# Mutants of a small binder against an Ostreococcus Nudix protein

The target is a Nudix hydrolase domain-containing protein from Ostreococcus; the sequence shown may be one domain of it.

Target: MRGSDRAAVLVPLAARGDDGWDVTLTTRATSMRSHAGEIALPGGKRDARDACDAGTAAREAREEIGMRTPRDVEVVGRLPVVMSRHRVSVRPVVGVVREGFRVREEEISREEVAEVFTAPLEMFLSADRHRYDDWARPNGARPAVRVHYFEYEGRTIWGLTAMILIEVARRVYGREPEFAVAADDGVAVWDARCRDGEAAVIKSAL

Starting binder, 79 residues: MKSKKSDVDVVLKFRRKFRKKLKKLKKKGDPNFEEVIKKEFKEISKGVSKKARNLLYFILIFLIKSLNDDDDDWFLLNE

Predicted structure:
């Protein structure tokens, strides 16, 4: 296995009232070299201490926002690996946040994180504050990559983060988004397979 | 009187309870593996919201798939 550019992110889900779920998100610090100010899930590159992708996600969440496994969040599953536009292989790892946990301001790594907030997971199935662009793949490969954008409280959640959250929401709520996830060229549907190390669109088997 | 149990409590209880059962069934190679899992899911999902049930279903699909996965040490993170 080649893991030279391998990362993992945690998708921390907290129950909201009777029937909703909130996801914890971060705003990347504006001083960062890449992706400054972008909305991201807690996460980062795998390093030698990590025994698995879920270990990477757990370690990064602890370092960035003080969320500890298993004390504050329990890992319950993972999604297939997806390729970022920077050709980093990313493993989404799903966690359920224990009741009563709140991110503590003094445990946020301000070198990496400007802000921690929550968003309702169901928003990633709604067309309400949604738009998309279809980006050409390298060398004209089909289909185009549909890049999704969601507006939430003055924040734009987009790209790989949005793609992961759409798939998590599909699986959690058991229904399809109100918009087409993949581009309309009819050649490829978003699915869980990675083709030759390139980014793949995840399709739920549910 | 308190409501029965939160969605979080249900999900976490399912995860803990089912992990032990899955290990036992995998070790034995039980031919009724799928029936046992389906029955247990049905019992646990009674009295929970539809959204919690869908998350429990997601967890179940993941757990079944990971029984054949080389990278299943993530279970230890919850210990």
């Amino acid at each position: 296995m080649r893991g030279s550019d391998r990362a993992a992110v945690l998708v921390p889900l907290a129950a909201r009232g009777d029937d909703g779920w909130d996801v914890t998100l971060t705003t990347r610090a504006t001083s960062m070299r890449s992706h400054a100010g972008e909305i991201a899930l807690p996460g980062g590159k795998r390093d030698a201490r990590d025994a698995c992708d879920a270990g990477t996600a757990a370690r990064e969440a602890r370092e960035e926002i003080g969320m500890r496994t298993p004390r504050d969040v329990e890992v319950v599953g993972r999604l297939p690996v997806v390729m970022s536009r920077h050709r980093v292989s990313v493993r989404p790892v799903v966690g359920v946040v224990r009741e009563g946990f709140r991110v503590r301001e003094e445990e946020i790594s301000r070198e990496e994180v400007a802000e921690v907030f929550t968003a309702p997971l169901e928003m990633f199935l709604s067309a309400d504050r949604h738009r998309y662009d279809d980006w050409a793949r390298p060398n004209g490969a089909r289909p185009a990559v549909r890049v999704h954008y969601f507006e939430y409280e003055g924040r734009t959640i987009w790209g790989l983060t949005a793609m992961i959250l759409i798939e998590v929401a599909r699986r959690v709520y058991g229904r399809e988004p109100e918009f087409a996830v993949a581009a309309d060229d009819g050649v490829a549907v978003w699915d869980a397979r990675c083709r030759d190390g390139e980014a793949a669109v995840i399709k739920s088997a549910l | 009187m308190k409501s029965k149990k939160s969605d979080v409590d249900v999900v976490l209880k399912f995860r803990r309870k089912f992990r032990k059962k899955l290990k036992k069934l995998k070790k034995k190679g039980d031919p009724n593996f799928e029936e046992v899992i389906k029955k247990e899911f049905k019992e646990i999902s009674k009295g929970v919201s539809k959204k919690a049930r869908n998350l429990l279903y997601f967890i179940l699909i993941f757990l079944i798939k990971s029984l054949n996965d080389d990278d299943d040490d993530w279970f230890l993170l919850n210990e």

Structures and outcomes alike are computed, not measured: the effect of each swap is inferred from how well a structure prediction model rates the interface.

1. What happens when L12F, S49Y, N54M and D71Q go into the starting design, our first reference? Leu12, in helix 1, lies against the target's Glu74 and Arg98. Asn54, in helix 3, contacts Val172 and Tyr173 and hydrogen-bonds to the Tyr173 backbone. The loop residues Ser49 and Asp71 have only marginal contacts. The mutant ranks far lower, so the reference stays. The model finds no reliable placement for it. Methionine cannot make Asn54's hydrogen bond, which may contribute, but four swaps came together.

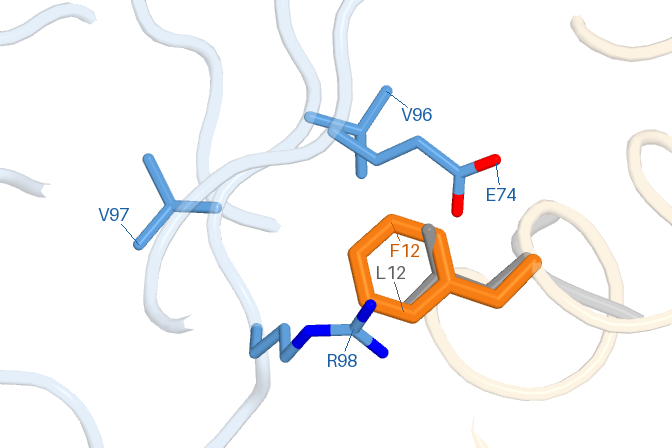
Close-up of L12F, with the old side chain gray, the new one orange, and target residues Glu74, Val96, Val97 and Arg98 blue. These views use one predicted model apiece and draw its polar contacts as dashes; the text counts only contacts that most of the models share.

2. Can the reference take V8T, K50P, F58T and D69S? Val8 (helix 1) touches the target's Ala15, Val96 and Glu99. In helix 3, Phe58 covers Leu79, Val94 and Arg171, Asp69 forms a salt bridge with Arg78, and Lys50 has no steady target contact. This mutant is computed to be unfavorable, and the reference is unchanged. Its pose is unreliable too. Serine carries no charge to pair with Arg78, a possible part of the loss.

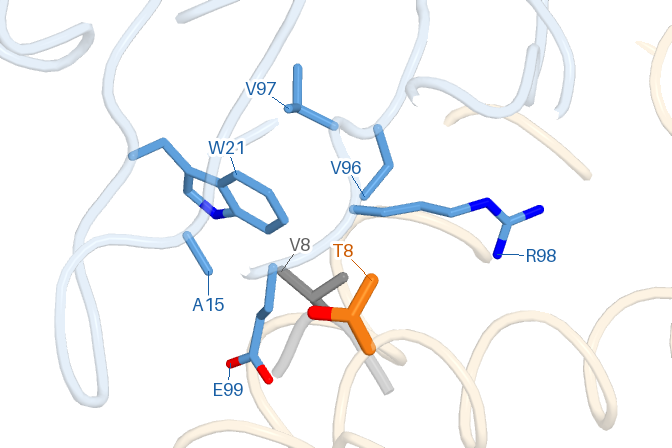
Close-up of V8T near target residues Ala15, Trp21, Val96, Val97, Arg98 and Glu99.

3. What if position 8 becomes charged? V8R replaces the valine beside Ala15, Val96 and Glu99, and R15N shortens a helix 1 arginine that only grazes Glu74 and Val75. Predicted affinity falls, and the reference holds. With no dependable pose, the contacts cannot say why; a long, charged side chain may sit poorly against Ala15 and Val96.

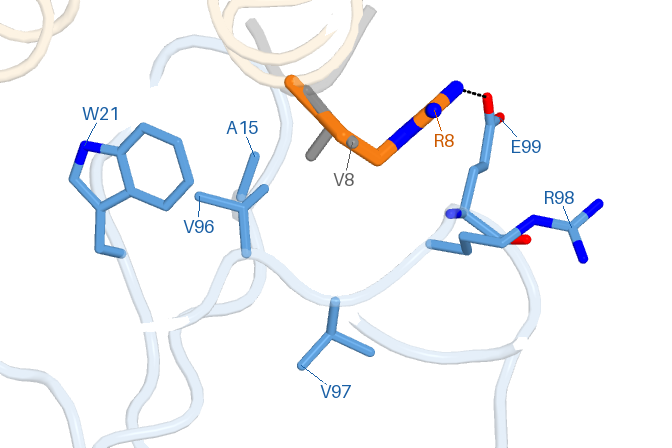
Close-up of V8R near target residues Ala15, Trp21, Val96, Val97, Arg98 and Glu99.

4. How much change does the middle of helix 3 allow? L55K alters a leucine resting on the target's Trp21 and Val172, and F62Y a phenylalanine against Val76, Gly77 and Arg78. Y57W and I61N change residues without steady target contacts. The mutant scores far below the reference, which is kept. Again the model does not settle on a pose. Lysine's charge is probably a poor match for Trp21 and Val172, though the other swaps may matter as much.

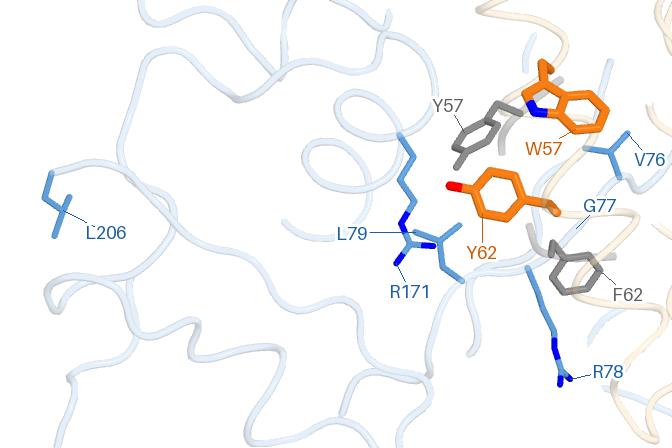
Close-up of F62Y and Y57W near target residues Val76, Gly77, Arg78, Leu79, Arg171 and Leu206.

5. Would an acid at position 12 help, given Arg98 nearby? L12E is joined by D69E, which keeps the charge that pairs with Arg78, and D71H, at a loop position that just reaches Ala51 and Cys52. The result is expected to be a weaker binder, so the reference remains. No trustworthy pose emerges. Glu12 would also face Glu74, and that repulsion may outweigh any attraction to Arg98.

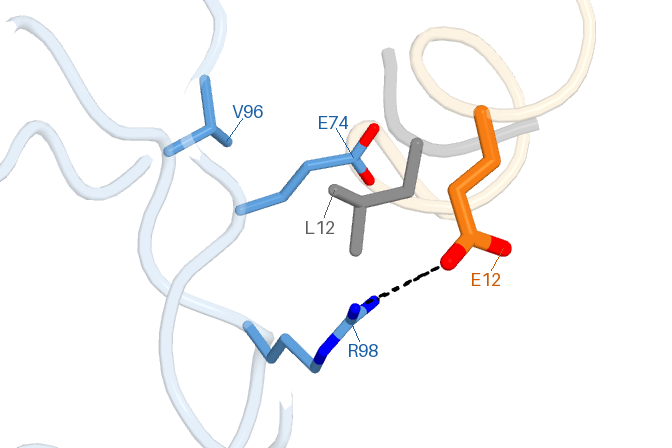
Close-up of L12E near target residues Glu74, Val96 and Arg98.

6. What does a pair of helix 3 swaps do? F58T trims the phenylalanine that contacts Leu79, Val94 and Arg171, while K65D reverses the charge of a residue with no steady target contact. This mutant ranks higher and becomes the new reference. The pose shifts: Thr58 now meets Trp21 and Val172, and Asp65 forms a salt bridge with Arg171. That pairing of opposite charges may help, but the two swaps are not separated. F58T was also in the second mutant, so its failure there cannot be pinned on this swap alone.

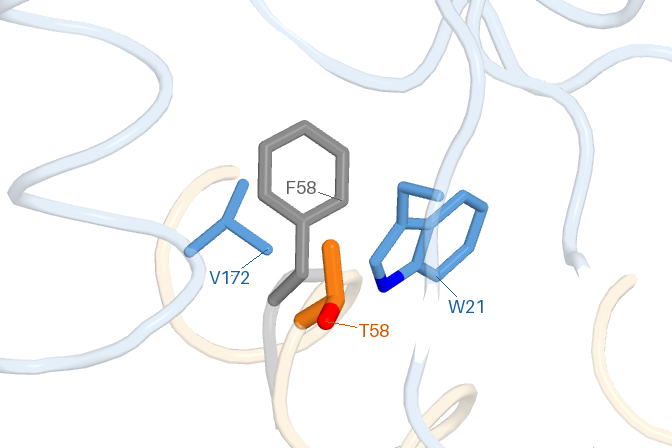
Close-up of F58T near target residues Trp21 and Val172, with the old binder laid onto the new pose.

7. Can larger or charged side chains extend the contacts? S6F replaces a loop serine hydrogen-bonded to Glu99; F62R, a phenylalanine now touching Val76, Val94, Arg171 and Val172; L77F, a helix 4 leucine against Ala54 and Gly55. E79R changes a loop residue without steady contact. Predicted affinity falls sharply, and the reference stands. The pose is not reliable. Arg62 would bring positive charge toward Arg171, a plausible source of repulsion.

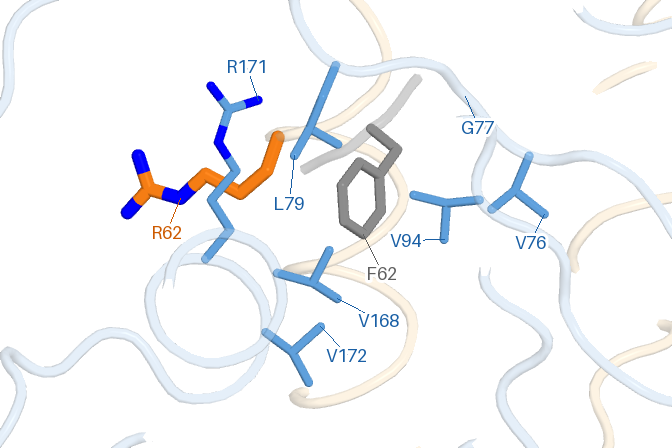
Close-up of F62R near target residues Val76, Gly77, Leu79, Val94, Val168, Arg171 and Val172, with the variant laid onto the earlier design's pose.

8. Do small changes at three polar positions matter? D7E lengthens a helix 1 acid at the edge of Glu99, N54E adds charge beside Asp19, and N78A removes a loop side chain that touches Glu74 and Val75 and hydrogen-bonds to the Val75 backbone. The mutant scores below the reference, which carries on. The model offers no firm pose. Alanine cannot make Asn78's hydrogen bond, a likely but unisolated cost.

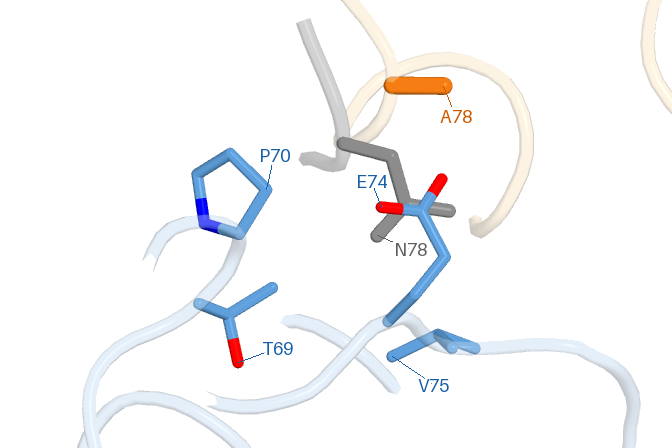
Close-up of N78A near target residues Thr69, Pro70, Glu74 and Val75.

9. Could Arg15 give way to an aromatic? In the reference it forms a salt bridge with Glu74, hydrogen-bonds to the Val75 backbone and touches Val76. R15F comes with N54R, at the residue beside Asp19, and A52V, which has no steady target contact. The trio is computed to be favorable and becomes the reference. Phe15 keeps only the Val76 contact, while Arg54 gains a salt bridge with Asp19. Those opposite charges may explain part of the gain.

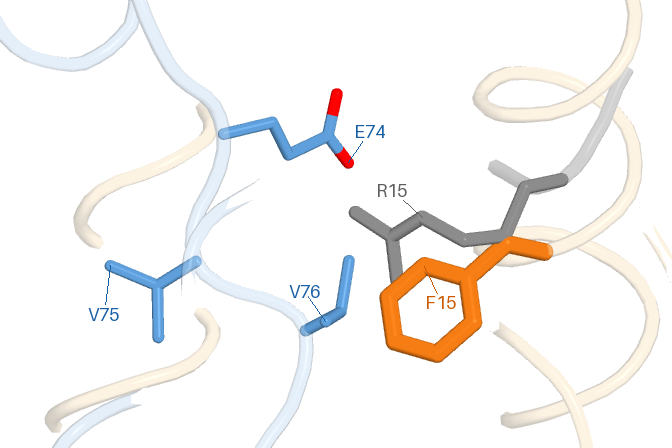
Close-up of R15F near target residues Glu74, Val75 and Val76.

10. What about a small polar residue at position 8? V8S replaces a valine with only light contacts to Val96, Val97, Arg98 and Glu99. D30N, P31K and S49K change loop residues with no steady target contact. Predicted affinity rises, and all four swaps are carried forward. Ser8 hydrogen-bonds to the backbones of Ala15 and Val97, Lys49 comes within slight reach of Asp18, and the pose shifts. Serine's hydroxyl offers bonds that valine cannot, a plausible but not isolated benefit.

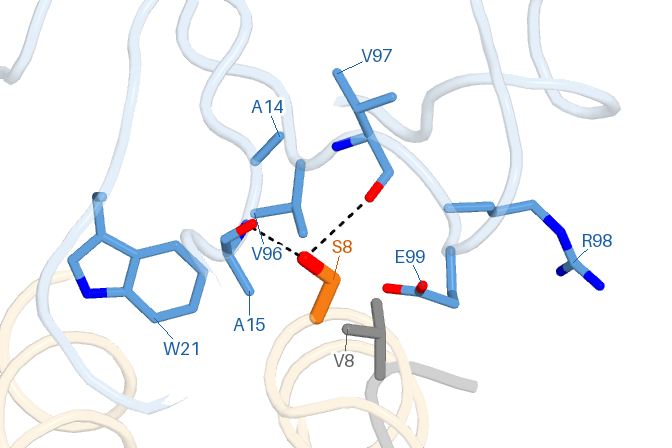
Close-up of V8S near target residues Ala14, Ala15, Trp21, Val96, Val97, Arg98 and Glu99.

11. Would bulk at position 8 do better? S8W replaces the serine bonded to Ala15 and Val97, and R54M an arginine that now touches Tyr173 and hydrogen-bonds to its backbone. The double mutant ranks lower, leaving the reference in place. Trp8 lies on Val96 and Arg98, and Met54 reaches Ala15 and the stretch from Asp18 to Trp21, but both old side chains' hydrogen bonds are gone. Those losses may outweigh the new contacts.

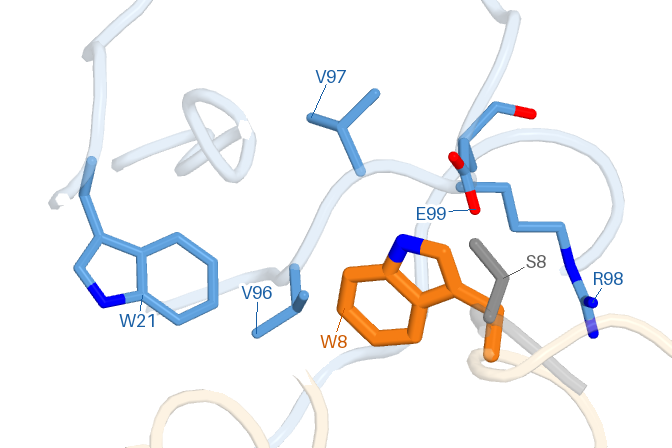
Close-up of S8W near target residues Trp21, Val96, Val97, Arg98 and Glu99, with the old binder laid onto the new pose.

12. Can swaps away from the target matter? L63M in helix 3 and F75L in helix 4 both change residues with no steady target contact. This mutant is expected to be a stronger binder and becomes the reference. Neither new side chain meets the target. Elsewhere, Leu55 gains Val172, and the salt bridge to Arg78 passes from Asp72 to Asp71. These contacts do not clearly explain the gain.

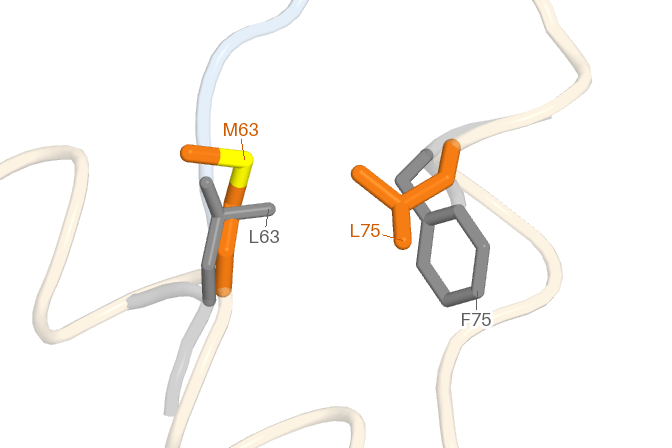
Close-up of L63M and F75L, with no target residue close enough to be drawn.

13. What do K51P, R54Q, D69N and W74E do together? Lys51 hydrogen-bonds to the backbones of Gly17 and Gly20 and touches Trp21; Arg54 bonds to the Arg171 backbone; Trp74, in helix 4, covers Val75 through Arg78. Asp69 now has no steady target contact. The mutant is computed to be unfavorable, and the reference holds. Pro51 only brushes Asp19 and Trp21, Gln54 touches Tyr173, and Glu74 forms a salt bridge with Arg78. Proline's side chain cannot hydrogen-bond as lysine's does, a probable part of the loss.

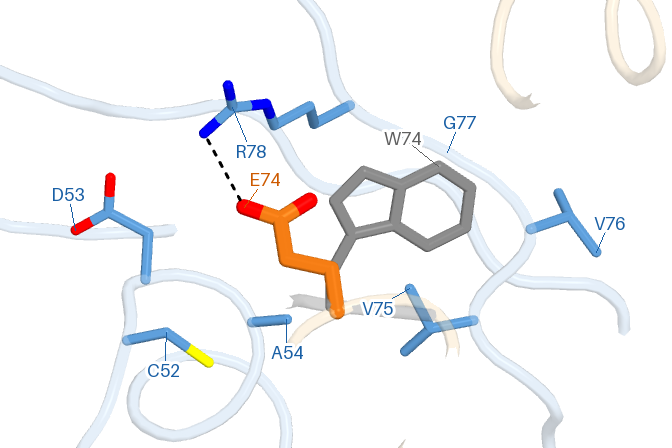
Close-up of W74E near target residues Cys52, Asp53, Ala54, Val75, Val76, Gly77 and Arg78.

14. Does W74E fare differently beside L77I alone? Trp74 still spans Val75 through Arg78, and Leu77 touches Ala54, Gly55, Thr69 and Val75. The pair scores far below the reference, which is retained. Glu74 again pairs with Arg78 and also meets Ala54, while Ile77 keeps only Thr69 and Val75. One salt bridge probably does not repay the lost aromatic surface, though L77I may share the blame.

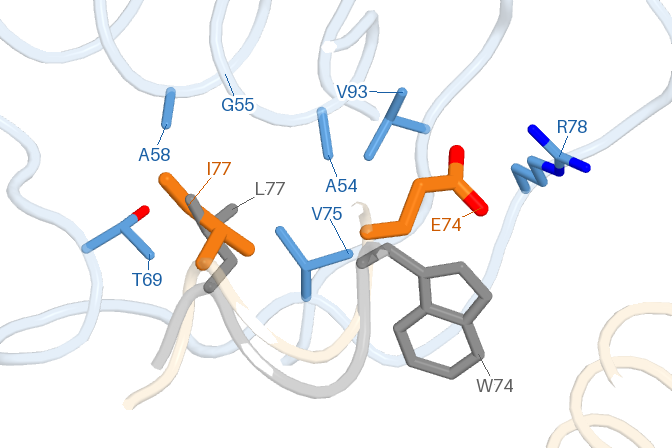
Close-up of W74E and L77I near target residues Ala54, Gly55, Ala58, Thr69, Val75, Arg78 and Val93.

15. Might phenylalanine suit position 12 in this newer pose? L12F replaces a leucine against Glu74, Val96 and Arg98, and R19K changes a helix 1 residue just grazing Glu74. Predicted affinity drops steeply, so the reference is unchanged. Yet Phe12 spreads across Asp72 to Glu74 and Val96 to Arg98, and Lys19 gains a salt bridge with Glu74. The pose shifts, and Ser8 loses its bond to Val97. The larger ring may force that shift; the contacts alone do not settle it.

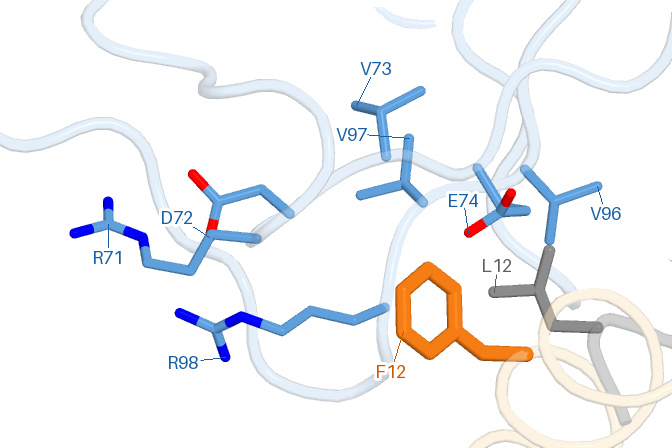
Close-up of L12F near target residues Arg71, Asp72, Val73, Glu74, Val96, Val97 and Arg98.

16. Are four milder swaps tolerated? T58I replaces a threonine hydrogen-bonded to the Arg171 backbone; D71N, the partner of Arg78; W74F, the tryptophan over Val75 to Arg78; S66T, a serine at the edge of Arg78. The mutant ranks far lower, and the reference stays. Ile58 moves onto Trp21 and Val172, Thr66 gains a bond to the Arg78 backbone, Phe74 keeps only Val75 and Val76, and Asn71 hardly meets Arg78. Losing Asp71's charge is one likely cost among several.

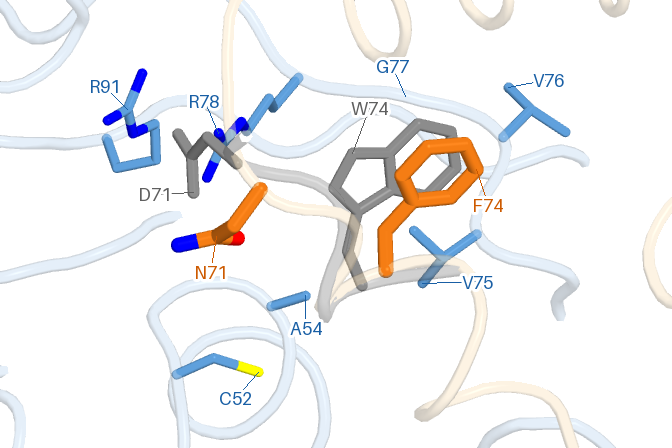
Close-up of W74F and D71N near target residues Cys52, Ala54, Val75, Val76, Gly77, Arg78 and Arg91.

17. Could a positive charge at position 12 use Glu74? L12R replaces the leucine on Glu74, Val96 and Arg98, and L77P the leucine on Ala54, Gly55, Thr69 and Val75. It is expected to be a much weaker binder, so the reference remains. The model cannot place it with confidence. Arg12 would also face Arg98, and that repulsion may contribute, though L77P is not ruled out.

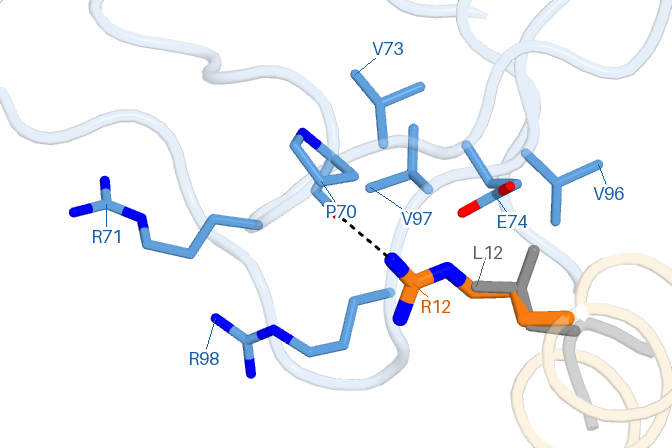
Close-up of L12R near target residues Pro70, Arg71, Val73, Glu74, Val96, Val97 and Arg98.

18. Can asparagine stand in for Ser8? S8N arrives with R54T, F62H and L77I. Ser8 bonds to the Ala15 and Val97 backbones, Arg54 to that of Arg171; Phe62 covers Gly77, Arg78, Leu79 and Val94, and Leu77 spans Ala54 to Val75. The mutant scores far below the reference, which is kept. Asn8 retains both bonds and adds contacts, Thr54 meets Val172 and Tyr173, and Ile77 keeps only Val75. His62 hydrogen-bonds to Arg171 but leaves Leu79 and Val94, where a more polar ring is probably a poorer match.

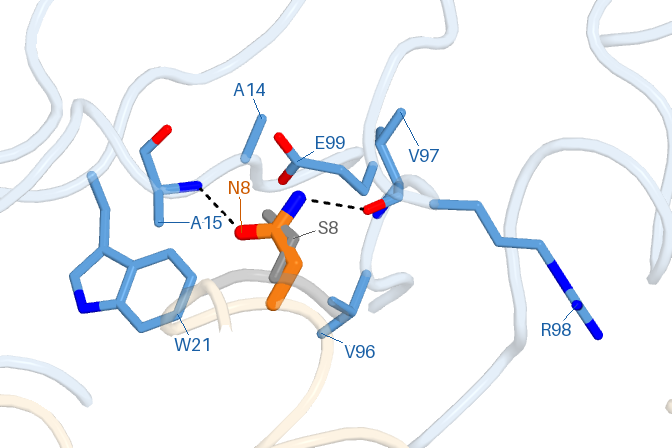
Close-up of S8N near target residues Ala14, Ala15, Trp21, Val96, Val97, Arg98 and Glu99.

The best design overall is the mutant that added L63M and F75L. Its predicted affinity is far above that of the starting binder.

Final binder: MKSKKSDSDVVLKFFRKFRKKLKKLKKKGNKNFEEVIKKEFKEISKGVKKKVRRLLYTILIFMIDSLNDDDDDWLLLNE

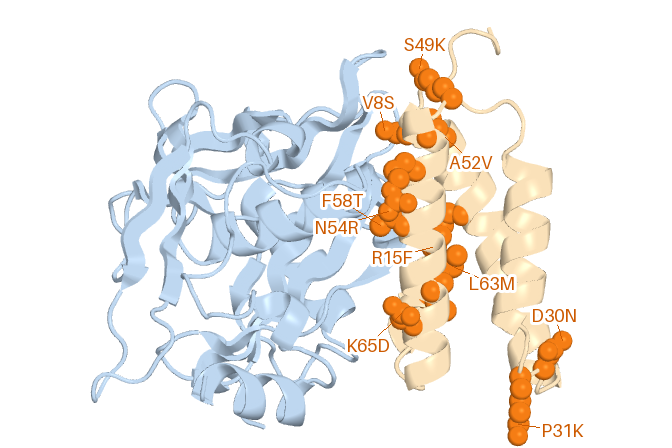
The whole final complex, with the target pale blue, the binder pale orange, and side chains that differ from the start shown as orange spheres.

What does this target want from a binder? The predictions favor nonpolar side chains at Leu12, Leu55, Phe62, Trp74 and Leu77, with Trp74 lying over Val75 to Arg78. Every replacement tried at these positions sits in a losing mutant, including phenylalanine at 12 and 74, and isoleucine at 77. Position 8 favors a small serine that bonds to the Ala15 and Val97 backbones; threonine, arginine, tryptophan and asparagine all appear in losing mutants.

Polar partners matter too. The predictions favor Lys51 near Gly17 and Gly20, Arg54 at the Arg171 backbone, Thr58 beside it, Asp71 opposite Arg78, and Asn78 at the Val75 backbone. It seems wise to avoid charge at position 12, where Glu74 and Arg98 lie close together, and to avoid trading Trp74 for a single salt bridge. New contacts alone are a poor guide, since several losing mutants gained some. These lessons remain tentative: every mutant combined swaps, so no single position's effect is isolated.